# A minibinder and its mutants against a Streptomyces Uma2 family endonuclease

The target is a Uma2 family endonuclease from an unclassified Streptomyces.

Target sequence: MPASNAERSGPLEHQQFAVRMRNALEADARRATRDELQVEVETNVFFKPDKSSFLTPDFLVRRGLPGADAFADDTVLVGEVVSGPHNHRLDRRMYRYAEAGVPWYWQVELDPNKAWDVTAVRAYELFTVDQSGHTVKPLRPTAYVRVGEWEPGDLGIEFPEPFAMSVSWEDLAF

Starting binder sequence: MEIELLELSRELKNGKFSTFLVVVEGEKDGDLIQVKVEIKKPNVTVEEKKKVLQKAVNLAYEEISQ

Predicted complex (target, then binder):
């Protein structure tokens, strides 16, 4: 049995998974586009030019050169790894990315009670509601709509955006 | 007057059914207004989810604009 620290938090397993996802996606990202895409972990996404506001997703895909800061305007996908019950903090992070206009949000669910196996991967697309013809404009009416869900019984993850991705479950296994 | 999305893209599965619920909140004349739109059926498509979301926002605009 792993030590009690492994059961208490899961941030190490989240970080380890994020690196596996980064490795799995990087080759596809490099093939897919004339624009330089970076697949990163442990990188702040800055919501303001002065860097005063940020979140740190578990993994991300952004435009730009290696080593550049990740700003939300240049970030095309953020990914979060979850392993516990739903909580308000996760909703606030998802809302924050949607407000910033990040086109893609992925959620990966791990089960700490099953050796941290992946139980689901979910892809969400940013949707901006049509406000044309209205005289009152809300603060950014954006939302994520789930457009994909994969479980280990499926053959793998195939998804065409933000670039053509093909990820096997073997690439993500602990 | 602003319209804010309160609860989005919530999906609940119970075997044969999927529920997609959208809640939009606004304010009119000092009163809070909530608009809830739901589609409940097997296999709700992405396009149906987008229509429900758009419908909820449109209804909130209509209520506030009157």
């Amino acid at each position: 049995m792993p030590a009690s620290n492994a059961e208490r938090s899961g941030p190490l397993e989240h970080q380890q998974f994020a690196v596996r996802m980064r490795n799995a996606l990087e080759a596809d990202a490099r093939r897919a586009t004339r624009d330089e895409l970076q697949v990163e972990v442990e990188t702040n996404v800055f919501f303001k030019p002065d860097k005063s506001s940020f979140l740190t997703p578990d993994f991300l895909v952004r435009r730009g050169l290696p080593g550049a800061d990740a700003f939300a305007d240049d970030t095309v996908l953020v990914g979060e790894v979850v392993s516990g019950p739903h909580n308000h903090r996760l909703d606030r992070r998802m809302y924050r990315y949607a407000e910033a206009g990040v086109p893609w949000y992925w959620q990966v669910e791990l089960d700490p009670n099953k050796a941290w196996d992946v139980t689901a991967v979910r892809a969400y697309e940013l949707f901006t509601v049509d406000q044309s013809g209205h005289t009152v404009k809300p603060l950014r009416p954006t939302a994520y709509v789930r457009v994909g869900e994969w479980e280990p019984g499926d053959l793998g993850i195939e998804f065409p955006e933000p670039f053509a991705m093909s990820v096997s479950w073997e690439d993500l296994a602990f | 007057m602003e319209i804010e999305l309160l609860e989005l893209s919530r999906e609940l599965k119970n075997g044969k059914f999927s529920t997609f619920l959208v809640v939009v909140e606004g304010e009119k004349d000092g009163d809070l207004i909530q608009v809830k739109v739901e589609i409940k059926k097997p296999n709700v498509t992405v396009e149906e989810k987008k229509k429900v979301l758009q419908k909820a926002v449109n209804l909130a605009y209509e209520e506030i604009s009157q």

All structures and outcomes here are a structural model's predictions, plausible but untested by experiment.

## 1. V46->D

The starting binder is the first working design. V46, in its helix, packs against target V147, and this mutation substitutes a short acidic side chain.

The mutant is a poorer predicted binder and is set aside. It has no reliably modelled pose, but a carboxylate is probably a poor match for the nonpolar contact that valine makes.

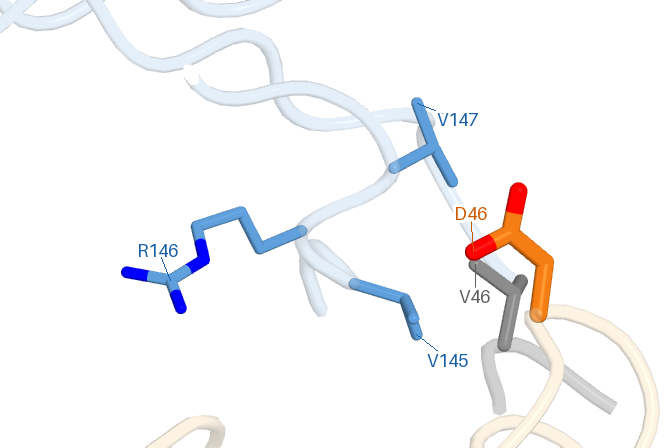
Binder mutation V46->D beside target V145, R146 and V147, with the old side chain in gray, the new one in orange and target residues in blue. The close-ups each come from a single predicted structure, whose polar contacts are dashed; the description keeps to bonds found in a majority of the models.

## 2. Y61->E

Glutamate replaces Y61, near the far end of the binder helix. The tyrosine rests against target H134, V136 and P138, and hydrogen-bonds to Q131 and the backbone of V136.

The result is a poorer predicted binder, so tyrosine stays. The mutant's placement is uncertain, but a narrow, charged side chain is unlikely to cover this loop as a broad ring does.

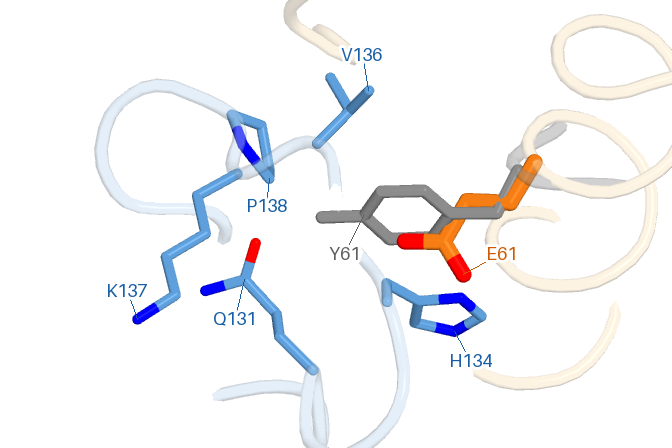
Y61->E overlaid on the working design's pose, with target Q131, H134, V136 and P138.

## 3. M1->L

M1, in the binder's N-terminal loop, only grazes target V136. Leucine offers a branched side chain of similar size.

This mutant is neither a better nor a poorer predicted binder, and methionine is retained. Leucine does pack against V136, but the added contact seems to matter little, perhaps because it lies at the tip of the chain.

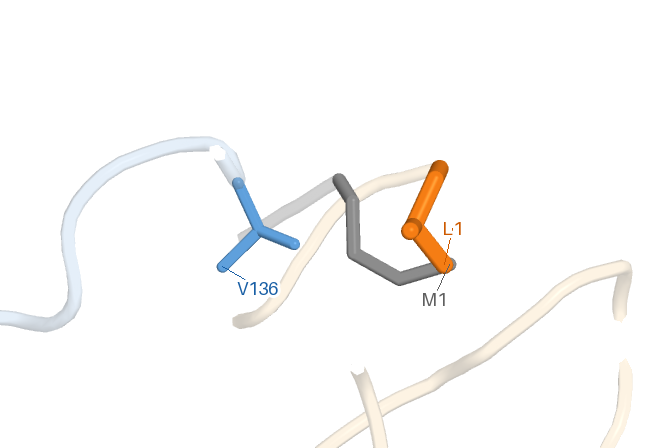
M1->L beside target V136.

## 4. L53->G

Midway along the binder helix, L53 lies against target F127. Glycine removes the side chain altogether.

The mutation makes a poorer predicted binder and is dropped. No dependable pose emerges. Two costs are plausible and cannot be separated here: F127 loses a hydrophobic partner, and glycine tends to destabilize a helix.

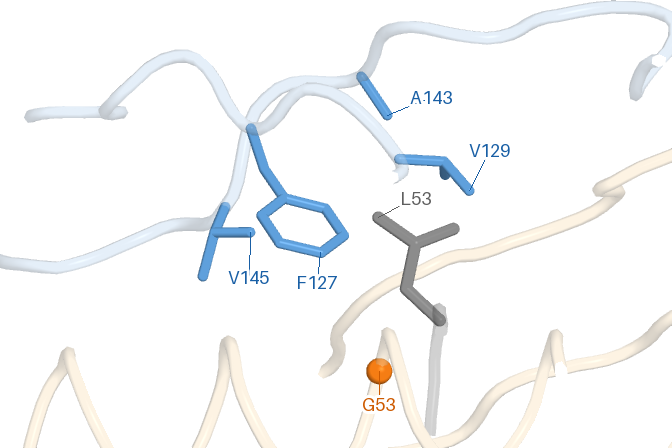
L53->G with target F127, V129, A143 and V145.

## 5. K13->R

K13, on the binder's first strand, forms a salt bridge with target E149. Arginine carries the same charge on a larger, planar group.

The mutant is a poorer predicted binder, and lysine remains. Its position on the target is unresolved. Since arginine could also pair with glutamate, the contacts do not explain the result.

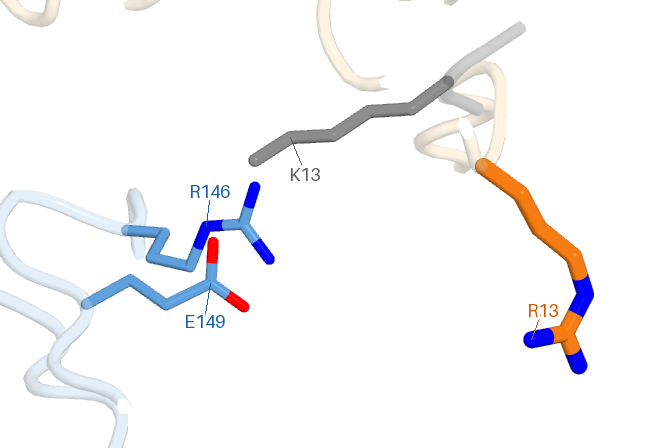
K13->R overlaid on the working design's pose, with target R146 and E149.

## 6. V46->L

Binder V46, which touches target V147, now becomes leucine, also nonpolar but larger by one carbon.

A poorer predicted binder results, and valine is kept. With no trustworthy pose to inspect, the inference is that hydrophobicity alone is insufficient here and that valine's compact shape matters.

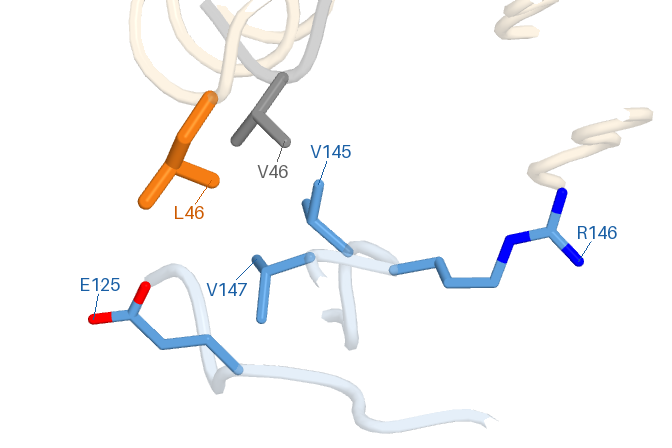
V46->L with target E125, V145, R146 and V147.

## 7. V46->E

Glutamate takes the place of binder V46 at the same contact with target V147, holding its charge farther from the helix than aspartate does.

This too is a poorer predicted binder, and the working design is unchanged. The mutant cannot be placed with confidence. Aspartate, leucine and glutamate together suggest that, in this pose, the site prefers a side chain both small and nonpolar.

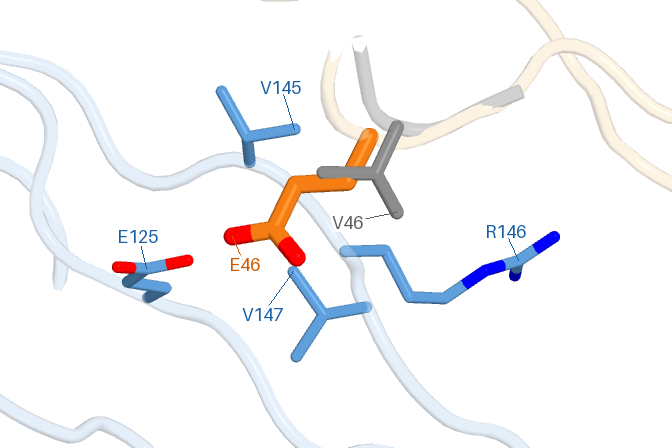
V46->E overlaid on the working design's pose, with target E125, V145, R146 and V147.

## 8. Y61->K

Lysine, long and positively charged, replaces binder Y61, which contacts target Q131, H134, V136 and P138.

The mutant is discarded as a poorer predicted binder. Its pose is in doubt, but losses with either charge suggest that the missing ring matters more than the sign of its replacement.

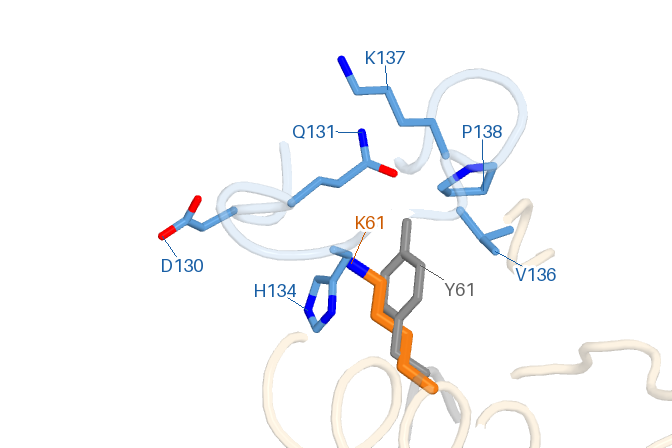
Y61->K overlaid on the working design's pose, with target Q131, H134, V136 and P138.

## 9. R10->I

R10, on the binder's first strand, makes no lasting contact with the target. The mutation exchanges this flexible, charged residue for nonpolar, β-branched isoleucine.

The mutant is a far better predicted binder and becomes the working design. I10 packs against target V145 and V147, and its backbone hydrogen-bonds to that of R146. Isoleucine favors strand conformations and probably supplies the hydrophobic cover that suits these two valines.

The whole binder also shifts. New backbone hydrogen bonds join binder M1 to target K137, and binder I3 to target K137 and L139. The salt bridges from binder E11 and K13 to target R146 and E149 disappear, as does the contact of binder V46 with target V147. Nonpolar packing and backbone pairing appear to outweigh those losses.

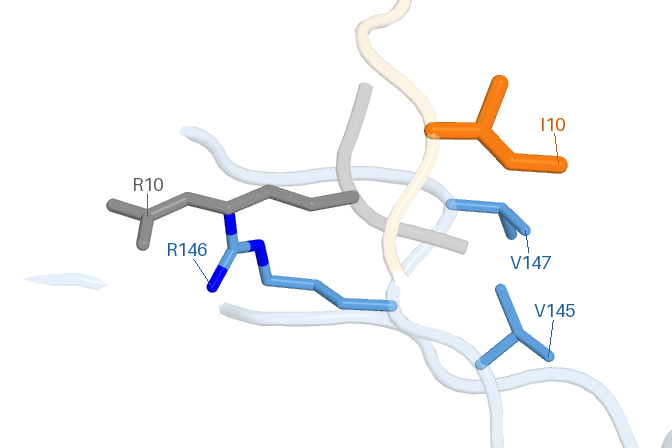
R10->I with target V145, R146 and V147, the R10 binder being overlaid on the mutant's pose.

## 10. L8->K

In the shifted pose, L8 on the binder's first strand packs against target V145 and shares a backbone hydrogen bond with target R146. Lysine puts a charge at this position.

The outcome is a far poorer predicted binder, and leucine stays. No reliable pose is found. The likely difficulty is that an ammonium group must shed water to sit against a nonpolar surface, and gains little in return.

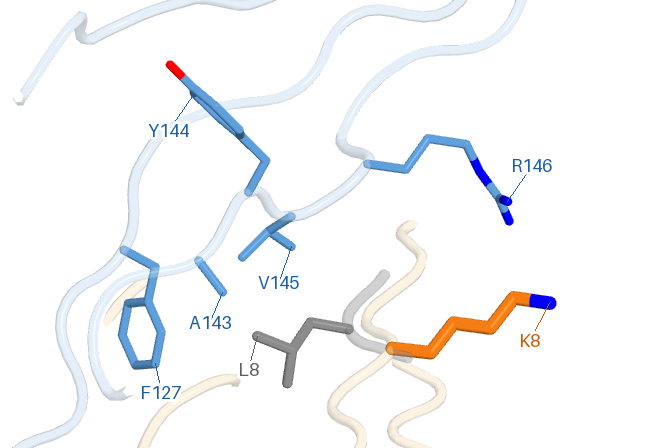
L8->K overlaid on the working design's pose, with target F127, A143, V145 and R146.

## 11. S65->D

S65, at the end of the binder helix, lightly brushes target T135 and V136. Aspartate is somewhat larger and negatively charged.

This mutant is a better predicted binder, so the working design now carries R10->I + S65->D. D65 hydrogen-bonds to T135 and packs against V136, probably because its carboxylate reaches the loop more readily than serine's hydroxyl does.

Elsewhere, binder L5 gains contact with target V129, while binder Y61 trades packing against V129 for target Q131. Hydrogen bonds from binder K50 to the target L126 backbone and from binder N58 to target H134 are lost.

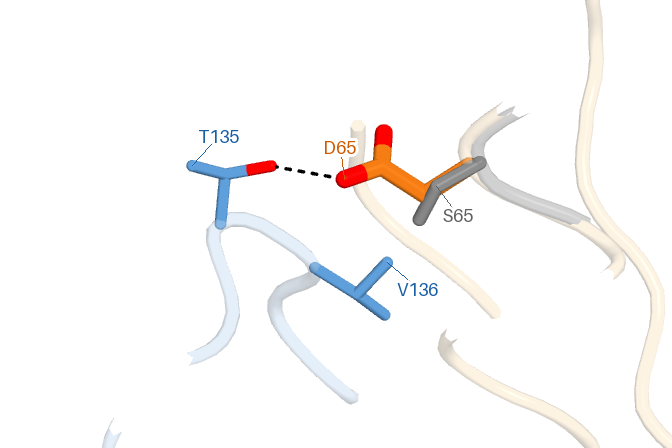
S65->D beside target T135 and V136.

## 12. I10->V

Binder I10 spans target V145 and V147 and pairs with the backbone of R146. Valine keeps the β-branch but has one carbon fewer.

Valine gives a poorer predicted binder and is not adopted. It preserves the backbone hydrogen bond and the V147 contact but no longer packs against V145, and contacts around the target loop rearrange. Isoleucine's extra reach seems to be what lets one residue cover both valines.

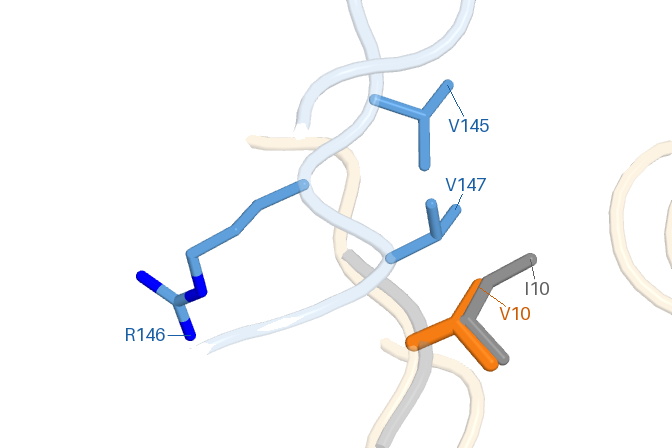
I10->V with target V145, R146 and V147.

## 13. D65->H

Histidine replaces binder D65, which hydrogen-bonds to target T135 and lies against V136.

The mutant is a far poorer predicted binder, leaving aspartate in place. Histidine makes both of the same contacts, so these do not explain the drop. Farther away, binder E4 loses target L139 and binder L5 loses target V129, while binder N58 and Y61 return to their earlier partners. The ring's bulk or the loss of negative charge may be responsible.

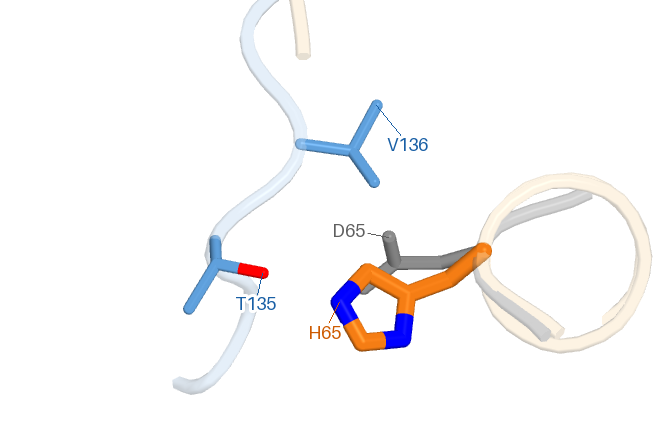
D65->H beside target T135 and V136.

## 14. L8->V

Binder L8, with its side chain against target V145 and its backbone bonded to R146, is shortened to valine.

A far poorer predicted binder follows, and the mutation is rejected. V8 still touches V145, but the backbone hydrogen bond is gone. Among other changes, binder E4 loses a salt bridge to target R140, and target F127 trades binder K50 for V57. Taken with L8->K, this suggests that both leucine's length and its nonpolar character help hold the strands together.

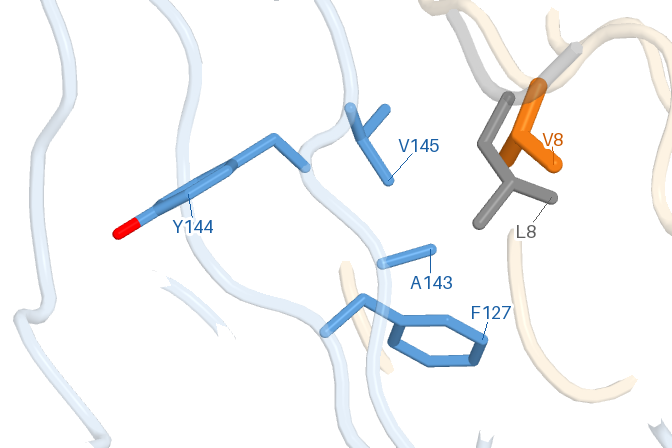
L8->V with target F127, A143, Y144 and V145.

## 15. Y61->E

Glutamate again replaces binder Y61, now alongside R10->I + S65->D. In this setting the tyrosine packs against target Q131, H134 and V136.

Here the mutant is a far poorer predicted binder and is not carried forward. E61 hydrogen-bonds to H134 and still touches V136, but target V129 loses contact with binder L5 and V57. The new hydrogen bond apparently cannot make up for the ring's packing surface.

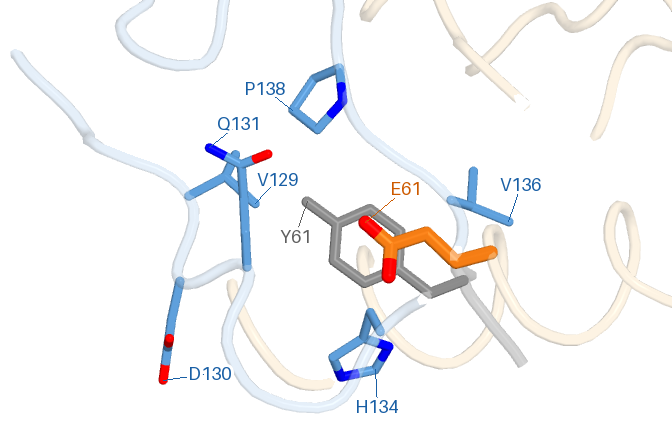
Y61->E with target V129, Q131, H134, V136 and P138.

## 16. E62->Q

E62, on the binder helix, has only glancing contact with target H134. Glutamine keeps its shape and removes its charge.

As a predicted binder the mutant is about equal to the working design, which keeps glutamate. Q62 is just as marginal to H134, so the charge here probably contributes little.

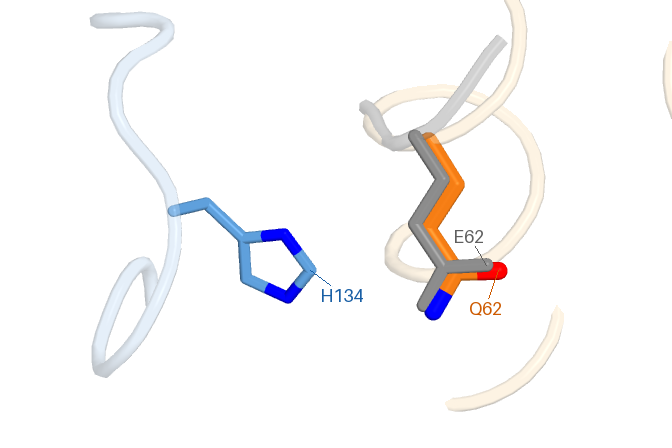
E62->Q beside target H134.

## 17. Y61->F

Binder Y61, lying against target Q131, H134 and V136, loses its hydroxyl group to become phenylalanine.

This yields a better predicted binder, which becomes the working design. F61 keeps H134 and V136, leaves Q131, and gains target V129 and P138. Binder N58 recovers its hydrogen bond to H134 and binder V46 meets target P160, while binder L5 gives up V129. The ring seems to be the valuable part of tyrosine, and without the hydroxyl it may settle more easily among the loop's nonpolar side chains.

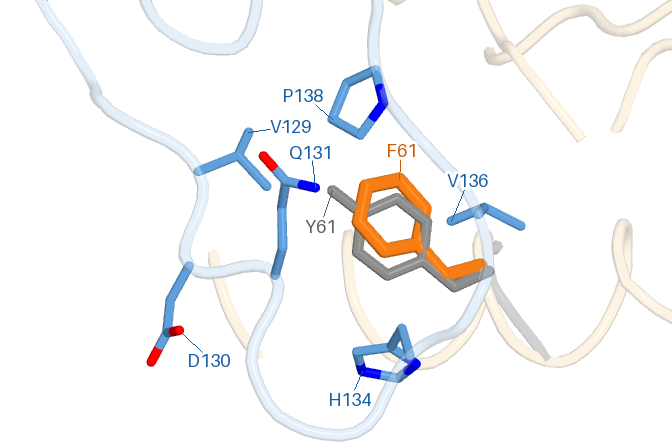
Y61->F with target V129, Q131, H134, V136 and P138.

## What the target asks of a binder

The best design, R10->I + Y61->F + S65->D, is a far better predicted binder than the start, and its interface is modelled with confidence.

Final binder sequence: MEIELLELSIELKNGKFSTFLVVVEGEKDGDLIQVKVEIKKPNVTVEEKKKVLQKAVNLAFEEIDQ

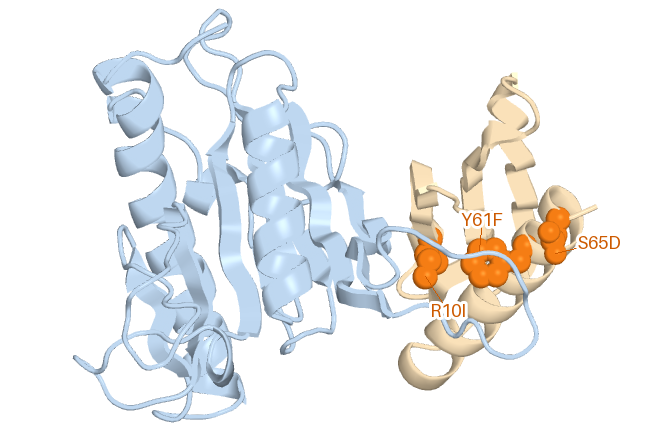
The whole final complex, with the target in pale blue, the binder in pale orange and the side chains that differ from the start as orange spheres.

The predictions favor a binder strand that pairs with the backbone of target R146 and covers the flanking V145 and V147. Leucine suits binder position 8 and isoleucine position 10, and a charged or shorter residue fares worse at either. In the final model, binder L12 and F17 extend this nonpolar surface to target F159, while binder M1 and I3 pair with the target backbone at K137 and L139.

Against the target loop from V129 to P138, the predictions favor an aromatic ring at binder position 61, phenylalanine over tyrosine, and aspartate at position 65 to reach target T135. Elsewhere on the helix, binder L53 covers target F127 and V145. Binder K49 and K50 form salt bridges with target E125, although no mutant tests their value.

Comparisons with the starting design also favor keeping binder K13, V46 and L53, but these predate the shift in pose. Conservative mutations at binder positions 1 and 62 make little difference. The predictions argue most strongly against lysine or valine at position 8, arginine at position 10, a charged residue in place of the ring at position 61, and histidine at position 65.